Shaping an antibody against the sulfur reduction protein DsrE

An asparagine near the end of a helix is the focal point of this site on DsrE, a bacterial sulfur reduction protein. In the starting antibody, one loop wraps it in backbone hydrogen bonds, between a hydrophobic patch and a run of acidic residues. All structures and binding outcomes here come from computer prediction, and none has been measured in an experiment.

The target, possibly one domain of the full protein: MNVLFIISSDDGETIYNAMRLANVAVKKGDEVRVFMLGKGVLFERAGSEPFDVMGQINQFEGDFYV

The starting antibody Fv: VH: EVQLVESGGGLVQPGGSLRLSCAASGFPSYLKRMSWVRQAPGKGPEWVANIGIIGGGKHYVDSVKGRFTISRDNAKNSLYLQMNSLRAEDTAVYYCARSYDSRRTLYYWGQGTLVTVSS VL: DIQMTQSPSSLSASVGDRVTVTCRASEFIDDDLNWYQQKPGKAPKVLIYAADKLESGVPSRFSGSGSGTDFTLTISSLQPEDFATYYCQQYDSTPLTFGQGTKLEIK

A model of the two together, with the target as the first chain:
Amino acid sequence: MNVLFIISSDDGETIYNAMRLANVAVKKGDEVRVFMLGKGVLFERAGSEPFDVMGQINQFEGDFYV
Amino acid sequence: EVQLVESGGGLVQPGGSLRLSCAASGFPSYLKRMSWVRQAPGKGPEWVANIGIIGGGKHYVDSVKGRFTISRDNAKNSLYLQMNSLRAEDTAVYYCARSYDSRRTLYYWGQGTLVTVSS
Amino acid sequence: DIQMTQSPSSLSASVGDRVTVTCRASEFIDDDLNWYQQKPGKAPKVLIYAADKLESGVPSRFSGSGSGTDFTLTISSLQPEDFATYYCQQYDSTPLTFGQGTKLEIK
């Protein structure tokens, strides 16, 4: 299945959970694309404990667009 | 046309250092995990390290931990391997590799660069 | 670490023969196995991914089978261009590991 995630939030919990779902979809064999748009381009500073945003992004094996 | 081009190989004495570079070109604008894979003469390939899409999530084979450092510069579409405390058993052709997806994690390969570690 | 053991380590066969290469993982790896072909002086090339899925552009005479720990690569009718070394590789866990290779020589 083809799955598109558009992330336009800089909220750490939101980005974390969206990427966690994206990673689950990849493991299930889906073709996953993630686009960081608007405030989503601020993802590098969005993480906060307990939400490891960068960890979820770095393990992602689909197509990641900034 | 997609390309991966390694450079920085050469002859070095044991205990020495080298920095390998890999230039990626012709790929779509999205990011993928990248790896270094080496192949000693007459041997099969050995995966060395990989790195996540934004520079974290690094993994190494045990034999190089503490000596090698993988890094990437996404603005330059480049991957690096800093090799310190080199040993004779590190002698190999070093390949840069890029994933296609979660099932083809070593899909695109460069031509390789030769590292020779000898006295 | 997951060890990948291939057999045979080398074999000779004639054009038109059916060739079978096996690969065994030291641990359960489900279907997280790829097969590569490598010709002298070249980087490895993916033939089969996810144990049994044929890569685009690879001739249909190549096929893969197996799951868990025991895997097979088959060439149904050997061609002269199939002279190469073949490797299996697991991607279930890091470190990613390859088999020692099977060198296929054409009689």

Residues are numbered sequentially along each chain, with no antibody numbering scheme. The asparagine is target N58, held by heavy-chain residues 53 to 56 of CDR-H2. The hydrophobic patch comprises target F43, M54, I57, F60 and F64, and the acids are target E31, E61 and D63. Each variant is compared with the parent, the best design so far.

Does branching matter at the hydrophobic patch? Heavy-chain I53L replaces an isoleucine that rests on target I57, F60 and F64 and hydrogen-bonds to N58 through its backbone. The substitution is predicted to be neutral, and the parent stays. Leucine touches the same hydrophobic residues without the hydrogen bond, suggesting that neither that bond nor the exact branching is critical.

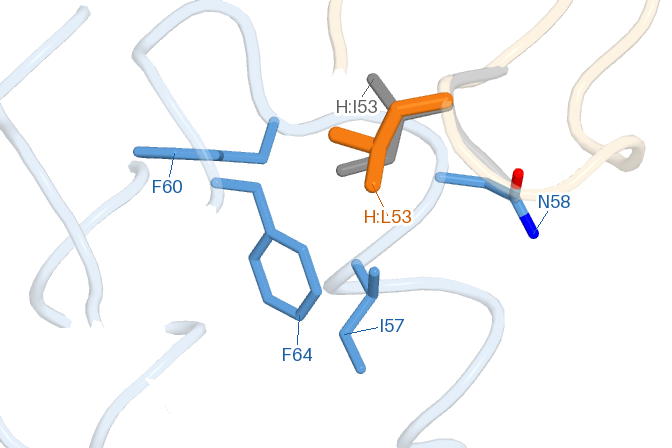
Heavy-chain I53L beside target I57, N58, F60 and F64, with the old side chain gray, the new one orange and target residues blue. In every panel, a dashed line is a polar contact in that particular model; the text goes by what most predictions agree on, which may be fewer bonds.

What about heavy-chain L31F, I53M and G57D together? L31 pairs its backbone with that of target F64, I53 lies on the patch, and G57 grazes target N58. Computed binding goes down, so the variant is dropped. It has no reliable modelled position on the target, and the loss cannot be assigned to any one substitution.

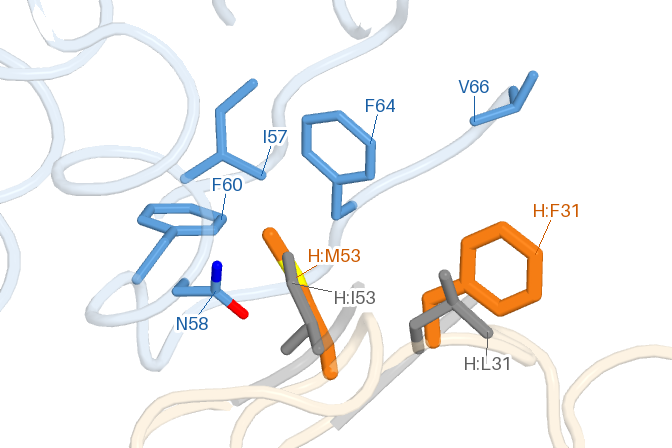
Heavy-chain I53M and L31F with target I57, N58, F60, F64 and V66.

Can an acid sit beside the asparagine? Heavy-chain G56D changes a glycine whose backbone hydrogen-bonds to target N58. This is predicted to weaken binding and is not kept. No trustworthy complex emerges, but glycine allows backbone angles that other residues find difficult, and the loop may need them to hold N58 this way.

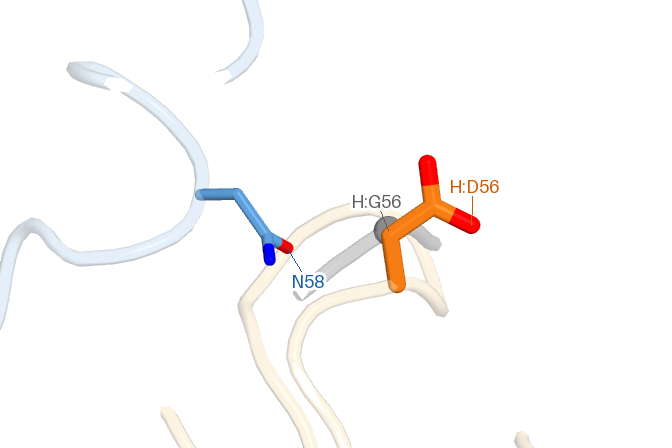
Heavy-chain G56D next to target N58.

What does a ring do in this loop? Heavy-chain I53P swaps in proline for the isoleucine that contacts target I57, F60 and F64 and bonds to N58. The variant is expected to be a stronger binder and becomes the parent. Proline nestles against target I57 and N58, while heavy-chain I54 now reaches F64. Since leucine made no difference, the gain plausibly comes from proline restraining the backbone and positioning its neighbor.

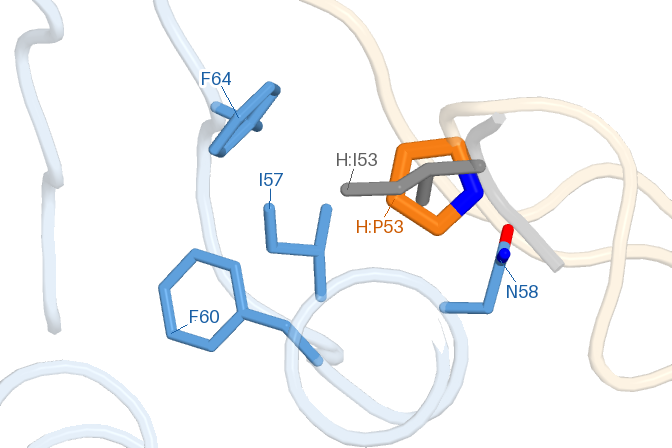
Heavy-chain I53P with target I57, N58, F60 and F64.

How do heavy-chain R33P, I54F and R104L fare alongside light-chain P95T? R33 hydrogen-bonds to the backbone of target N58 and forms a salt bridge with E61, which R104 also touches. I54 covers the patch and bonds to N58, while P95 has no lasting contact. Computed binding goes down sharply, and the parent stays. The variant finds no convincing placement. Removing both arginines from around E61 is a likely cause, though these changes are not separated.

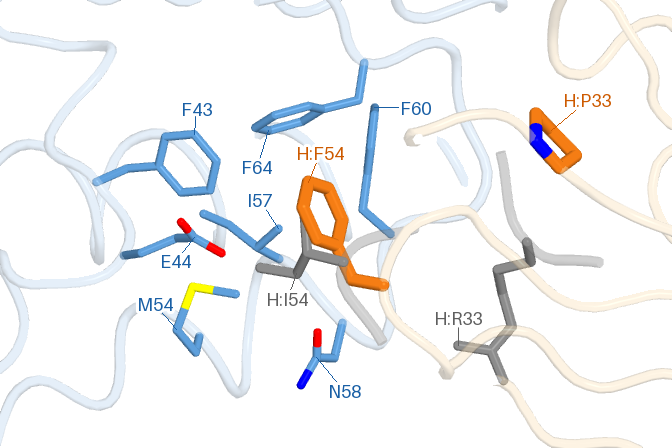
Heavy-chain I54F and R33P with target F43, E44, M54, I57, N58, F60 and F64.

How does the loop respond to a large aromatic? Heavy-chain G56Y again replaces a glycine that bonds to target N58 through its backbone. It is predicted to be harmless but brings no gain, so it is left behind. The antibody docks differently, with tyrosine against target F43, M54, I57 and F64 and hydrogen-bonded to E44. These contacts may compensate for giving up the original arrangement.

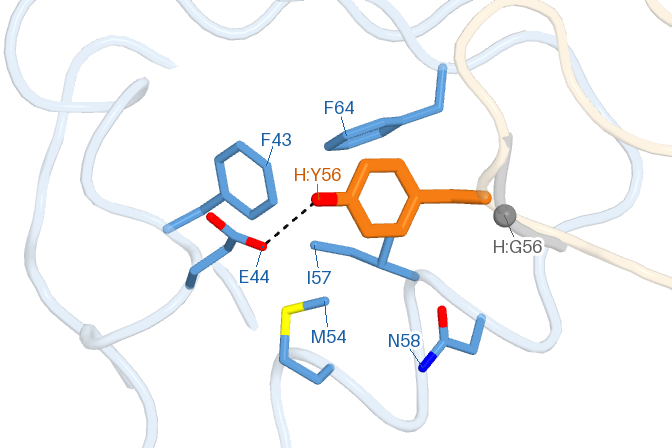
Heavy-chain G56Y with target F43, E44, M54, I57, N58 and F64, the old binder overlaid on the new pose.

What happens when CDR-H3 gives up a charge? Heavy-chain D101G removes an aspartate that lies against target E31. The substitution is predicted to be beneficial and joins the parent. Glycine only brushes target E31, E61, G62 and D63, so the gain probably reflects relief from repulsion between like charges, perhaps helped by a more flexible loop.

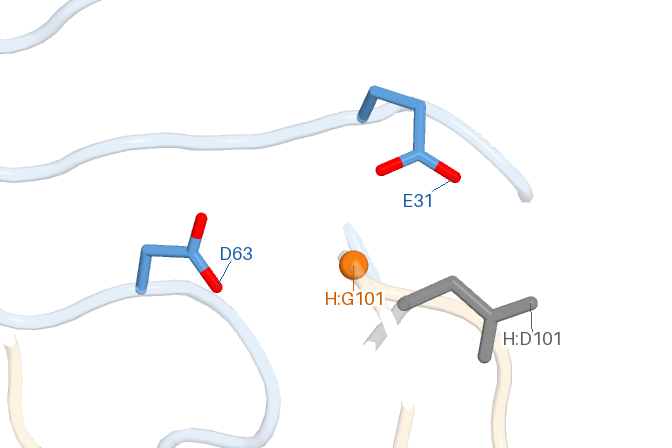
Heavy-chain D101G near target E31 and D63.

Would a positive charge suit CDR-H2? Heavy-chain G57R puts arginine in place of a glycine that just skims target N58. It is predicted to be very harmful and is discarded. The model cannot place the variant with confidence. Such light contact hardly explains the loss, so this glycine may matter for the loop's shape.

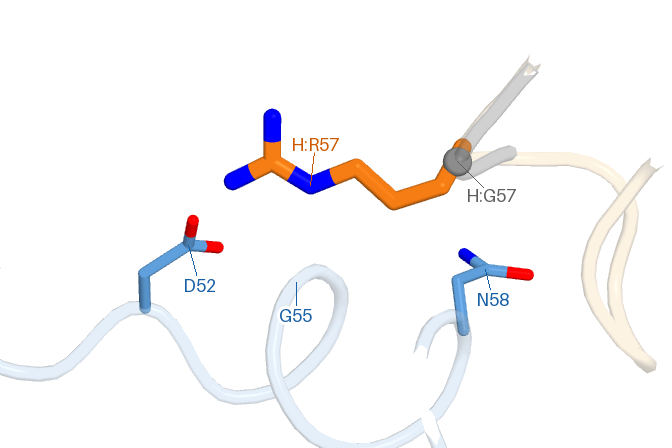
Heavy-chain G57R near target D52, G55 and N58, the variant overlaid on the earlier design's pose.

Does an acid in CDR-L3 change anything? Light-chain S93D alters a serine with no regular target contact. Computed binding holds level, and the parent is unchanged. The aspartate also stays clear of the target, which probably explains why its charge matters so little.

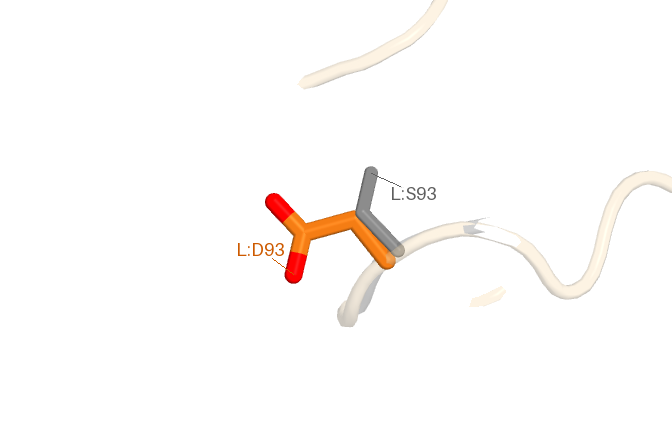
Light-chain S93D, with no target residue near enough to draw.

What comes of combining heavy-chain G56H, G57L and S102Q? The glycines sit at target N58. In the current parent, S102 touches target V26 and E31, bonds to E31 through its own backbone, and hydrogen-bonds to the backbone of V32. The variant is expected to be a much weaker binder and is set aside. No dependable pose is found. Earlier single substitutions make the glycines suspects, although losing the serine could contribute.

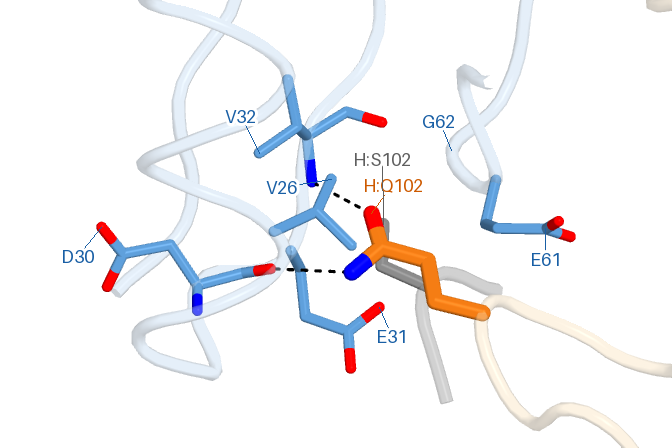
Heavy-chain S102Q with target V26, D30, E31, V32, E61 and G62.

Can the positive charges be rearranged, with heavy-chain Y30R, K32M, I54L and S102R? Y30 leans on target D63 and Y65, and K32 forms a salt bridge with D63 and hydrogen bonds to the backbones of E61 and G62. I54 covers the patch, while S102 bonds to E31 and V32. The combination is predicted to be deleterious and is not adopted.

There are new interactions: R30 hydrogen-bonds to target Y65, R102 pairs with E31, and heavy-chain S29 and R103 pick up contacts. But M32 cannot make lysine's polar bonds, L54 misses target F64, the serine's hydrogen bonds vanish, and heavy-chain R33 loses its salt bridge to E61. Together, these losses seem to outweigh the additions.

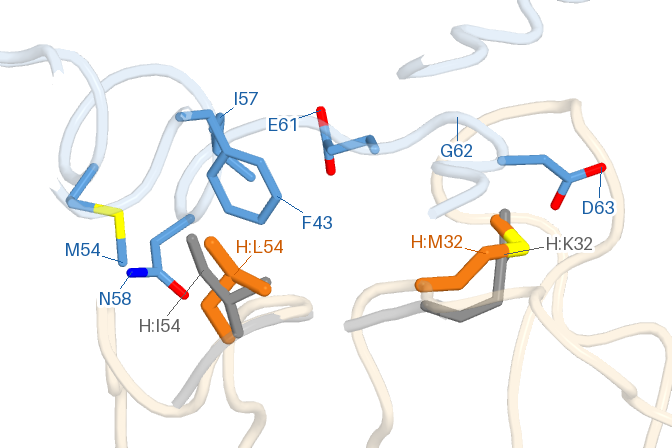
Heavy-chain I54L and K32M with target F43, M54, I57, N58, E61, G62 and D63.

How does an aspartate fare one step further along CDR-L3? Light-chain T94D replaces a threonine that has no persistent contact with the target. The effect is predicted to be neutral, so the parent stands. The new side chain is likewise unengaged, consistent with this loop lying outside the interface.

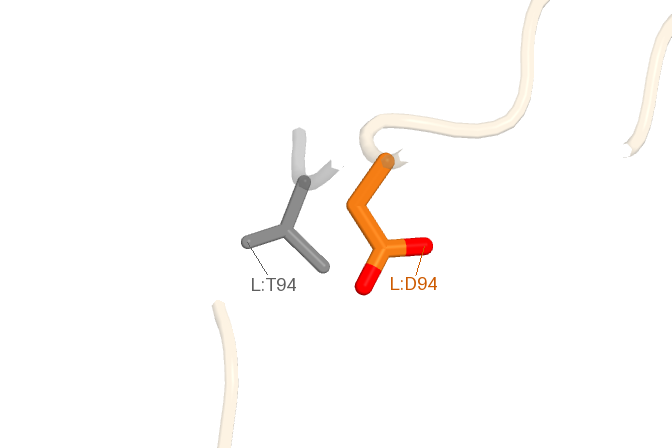
Light-chain T94D, with no target residue within drawing range.

Would an uncharged polar side chain suit the turn around the asparagine? Heavy-chain G56Q replaces the glycine bonded by its backbone to target N58. This is predicted to weaken binding greatly, and glycine stays. Glutamine keeps that bond and touches N58, but heavy-chain G55 loses its own bond to N58 and heavy-chain R33 loses packing against E61. A side chain here apparently disturbs the original arrangement, and only tyrosine, in another pose, has made up for it.

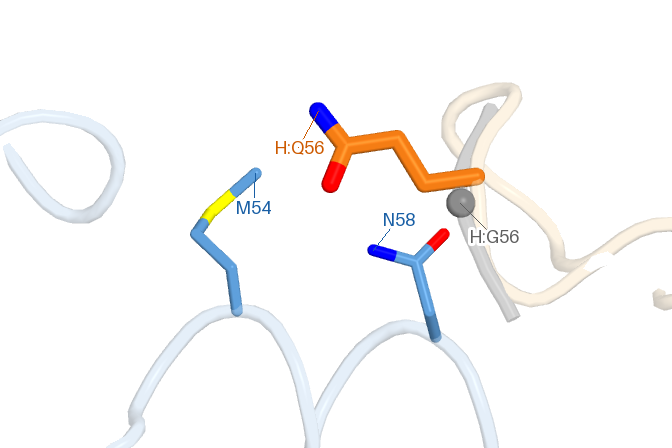
Heavy-chain G56Q beside target M54 and N58.

What follows from heavy-chain P28E, I54F and S99G with light-chain T94D? Of the old residues, only I54 is well engaged, touching target F43, M54, I57, N58 and F64. S99 grazes target E61, while P28 and T94 have no stable contacts. Computed binding goes up, and all four substitutions pass into the parent.

F54 lies against target F43, M54, I57 and F64 and keeps the backbone bond to N58. The other new residues make no steady contacts, and heavy-chain K32 loses some packing against target G62. An aromatic ring suits this patch, and T94D alone was neutral, so I54F is a reasonable candidate, but it is not isolated. It also appeared in the poorly performing variant with R33P and R104L, so context evidently matters.

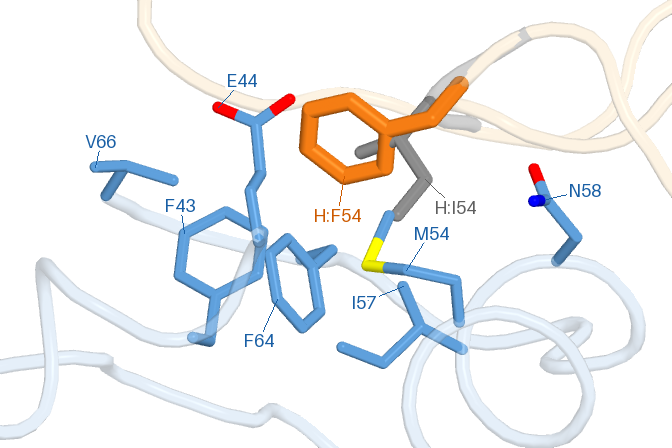
Heavy-chain I54F with target F43, E44, M54, I57, N58, F64 and V66.

Does the far end of CDR-H2 have a say? Heavy-chain K58I exchanges a lysine with no sustained target contact for a hydrophobic residue. It is predicted to be harmless, without improving on the parent, and is not retained. Isoleucine finds no partner either, so this position seems to lie beyond the loop's binding surface.

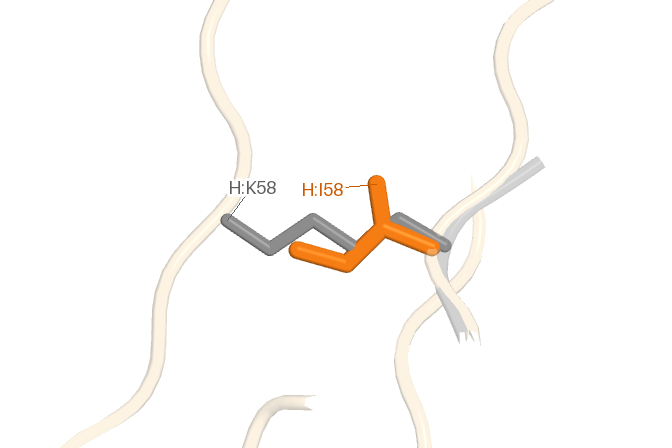
Heavy-chain K58I, with no target residue close enough to show.

What about heavy-chain Y30W together with light-chain D31N and P95T? Y30 rests against target D63 and Y65, whereas neither light-chain residue makes regular contact. The set is predicted to strengthen binding and forms the new parent.

None of the new side chains touches the target consistently. Instead, heavy-chain S29 hydrogen-bonds to the backbone of target F64 and contacts Y65, and heavy-chain L31 trades its backbone bond with F64 for packing. Heavy-chain K32 loses packing against D63, and R33 loses its salt bridge to E61. CDR-H1 appears to resettle, but the contacts do not clearly explain the gain or single out a substitution.

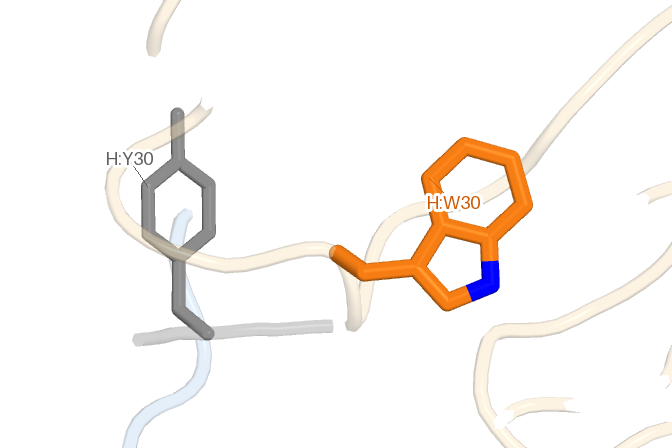
Heavy-chain Y30W, with the old binder overlaid on the new pose and no target residue near enough to draw.

What does tyrosine do at the entrance to CDR-H2? Heavy-chain G52Y replaces a glycine in glancing contact with target N58. Computed binding goes down steeply, and the substitution is rejected. Tyrosine meets target N58, Q59 and F60 and hydrogen-bonds to E61, and heavy-chain R33 regains its salt bridge. However, R33 loses its hold on N58 and F60, and heavy-chain P53 leaves I57. The added bulk probably pushes established contacts apart.

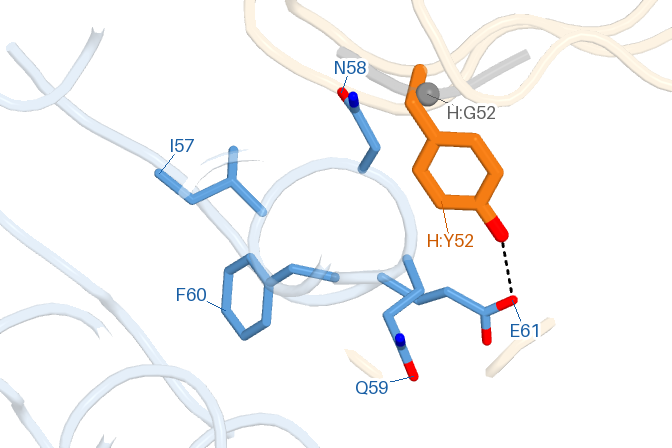
Heavy-chain G52Y with target I57, N58, Q59, F60 and E61.

How does the loop take heavy-chain G52I, P53A and F54L together? G52 skims target N58, P53 sits against I57 and N58, and F54 covers the patch while bonding to N58. The combination is predicted to be strongly deleterious, so the parent remains. No credible pose results. Crowding at position 52, loss of proline's restraint and a smaller side chain on the patch could each contribute.

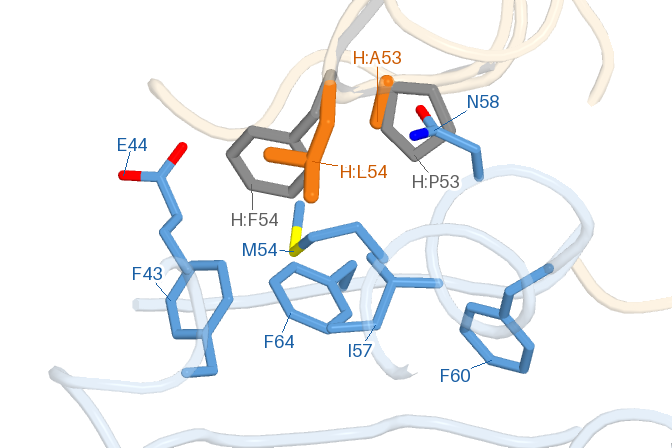
Heavy-chain F54L and P53A with target F43, E44, M54, I57, N58, F60 and F64, the variant overlaid on the earlier design's pose.

The best design overall carries heavy-chain P28E, Y30W, I53P, I54F, S99G and D101G, plus light-chain D31N, T94D and P95T. It is expected to be a much stronger binder than the starting antibody, and its interface is modelled with confidence. In that model, heavy-chain E28 hydrogen-bonds to target Y65, and heavy-chain R104 forms a salt bridge with E61.

Its sequence: VH: EVQLVESGGGLVQPGGSLRLSCAASGFESWLKRMSWVRQAPGKGPEWVANIGPFGGGKHYVDSVKGRFTISRDNAKNSLYLQMNSLRAEDTAVYYCARGYGSRRTLYYWGQGTLVTVSS VL: DIQMTQSPSSLSASVGDRVTVTCRASEFIDNDLNWYQQKPGKAPKVLIYAADKLESGVPSRFSGSGSGTDFTLTISSLQPEDFATYYCQQYDSDTLTFGQGTKLEIK

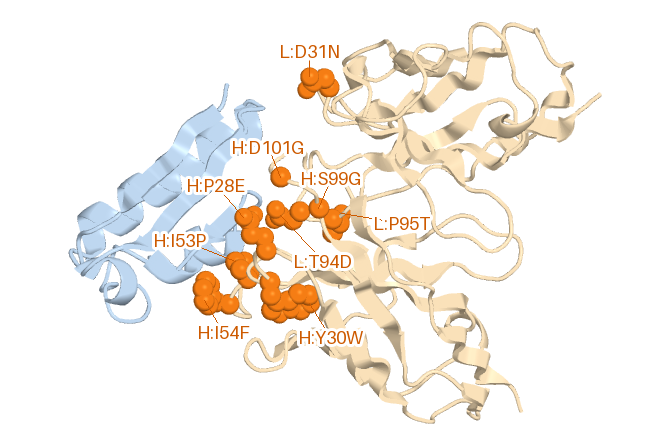
The whole final complex, with the target pale blue, the binder pale orange and side chains that differ from the start as orange spheres.

The predictions favor a binder whose heavy chain carries the interface, starting with a compact CDR-H2 around target N58. That means proline at heavy-chain 53, glycines at 52 and 55 to 57, and backbone hydrogen bonds from 54 to 56. Position 54 calls for a hydrophobic side chain over target F43, M54, I57 and F64, with phenylalanine in the best design.

Along the acidic edge, the predictions favor keeping heavy-chain K32, R33 and R104 to engage target D63, E61 and the nearby backbone, and keeping the small, polar S102 at target E31 and V32, though none was varied alone. Heavy-chain S29 and L31 complete the contact at target F64 and Y65. The things to avoid are an acid at heavy-chain 101 facing target E31 and added bulk at the CDR-H2 glycines, where even a side chain that makes new contacts can lower computed binding.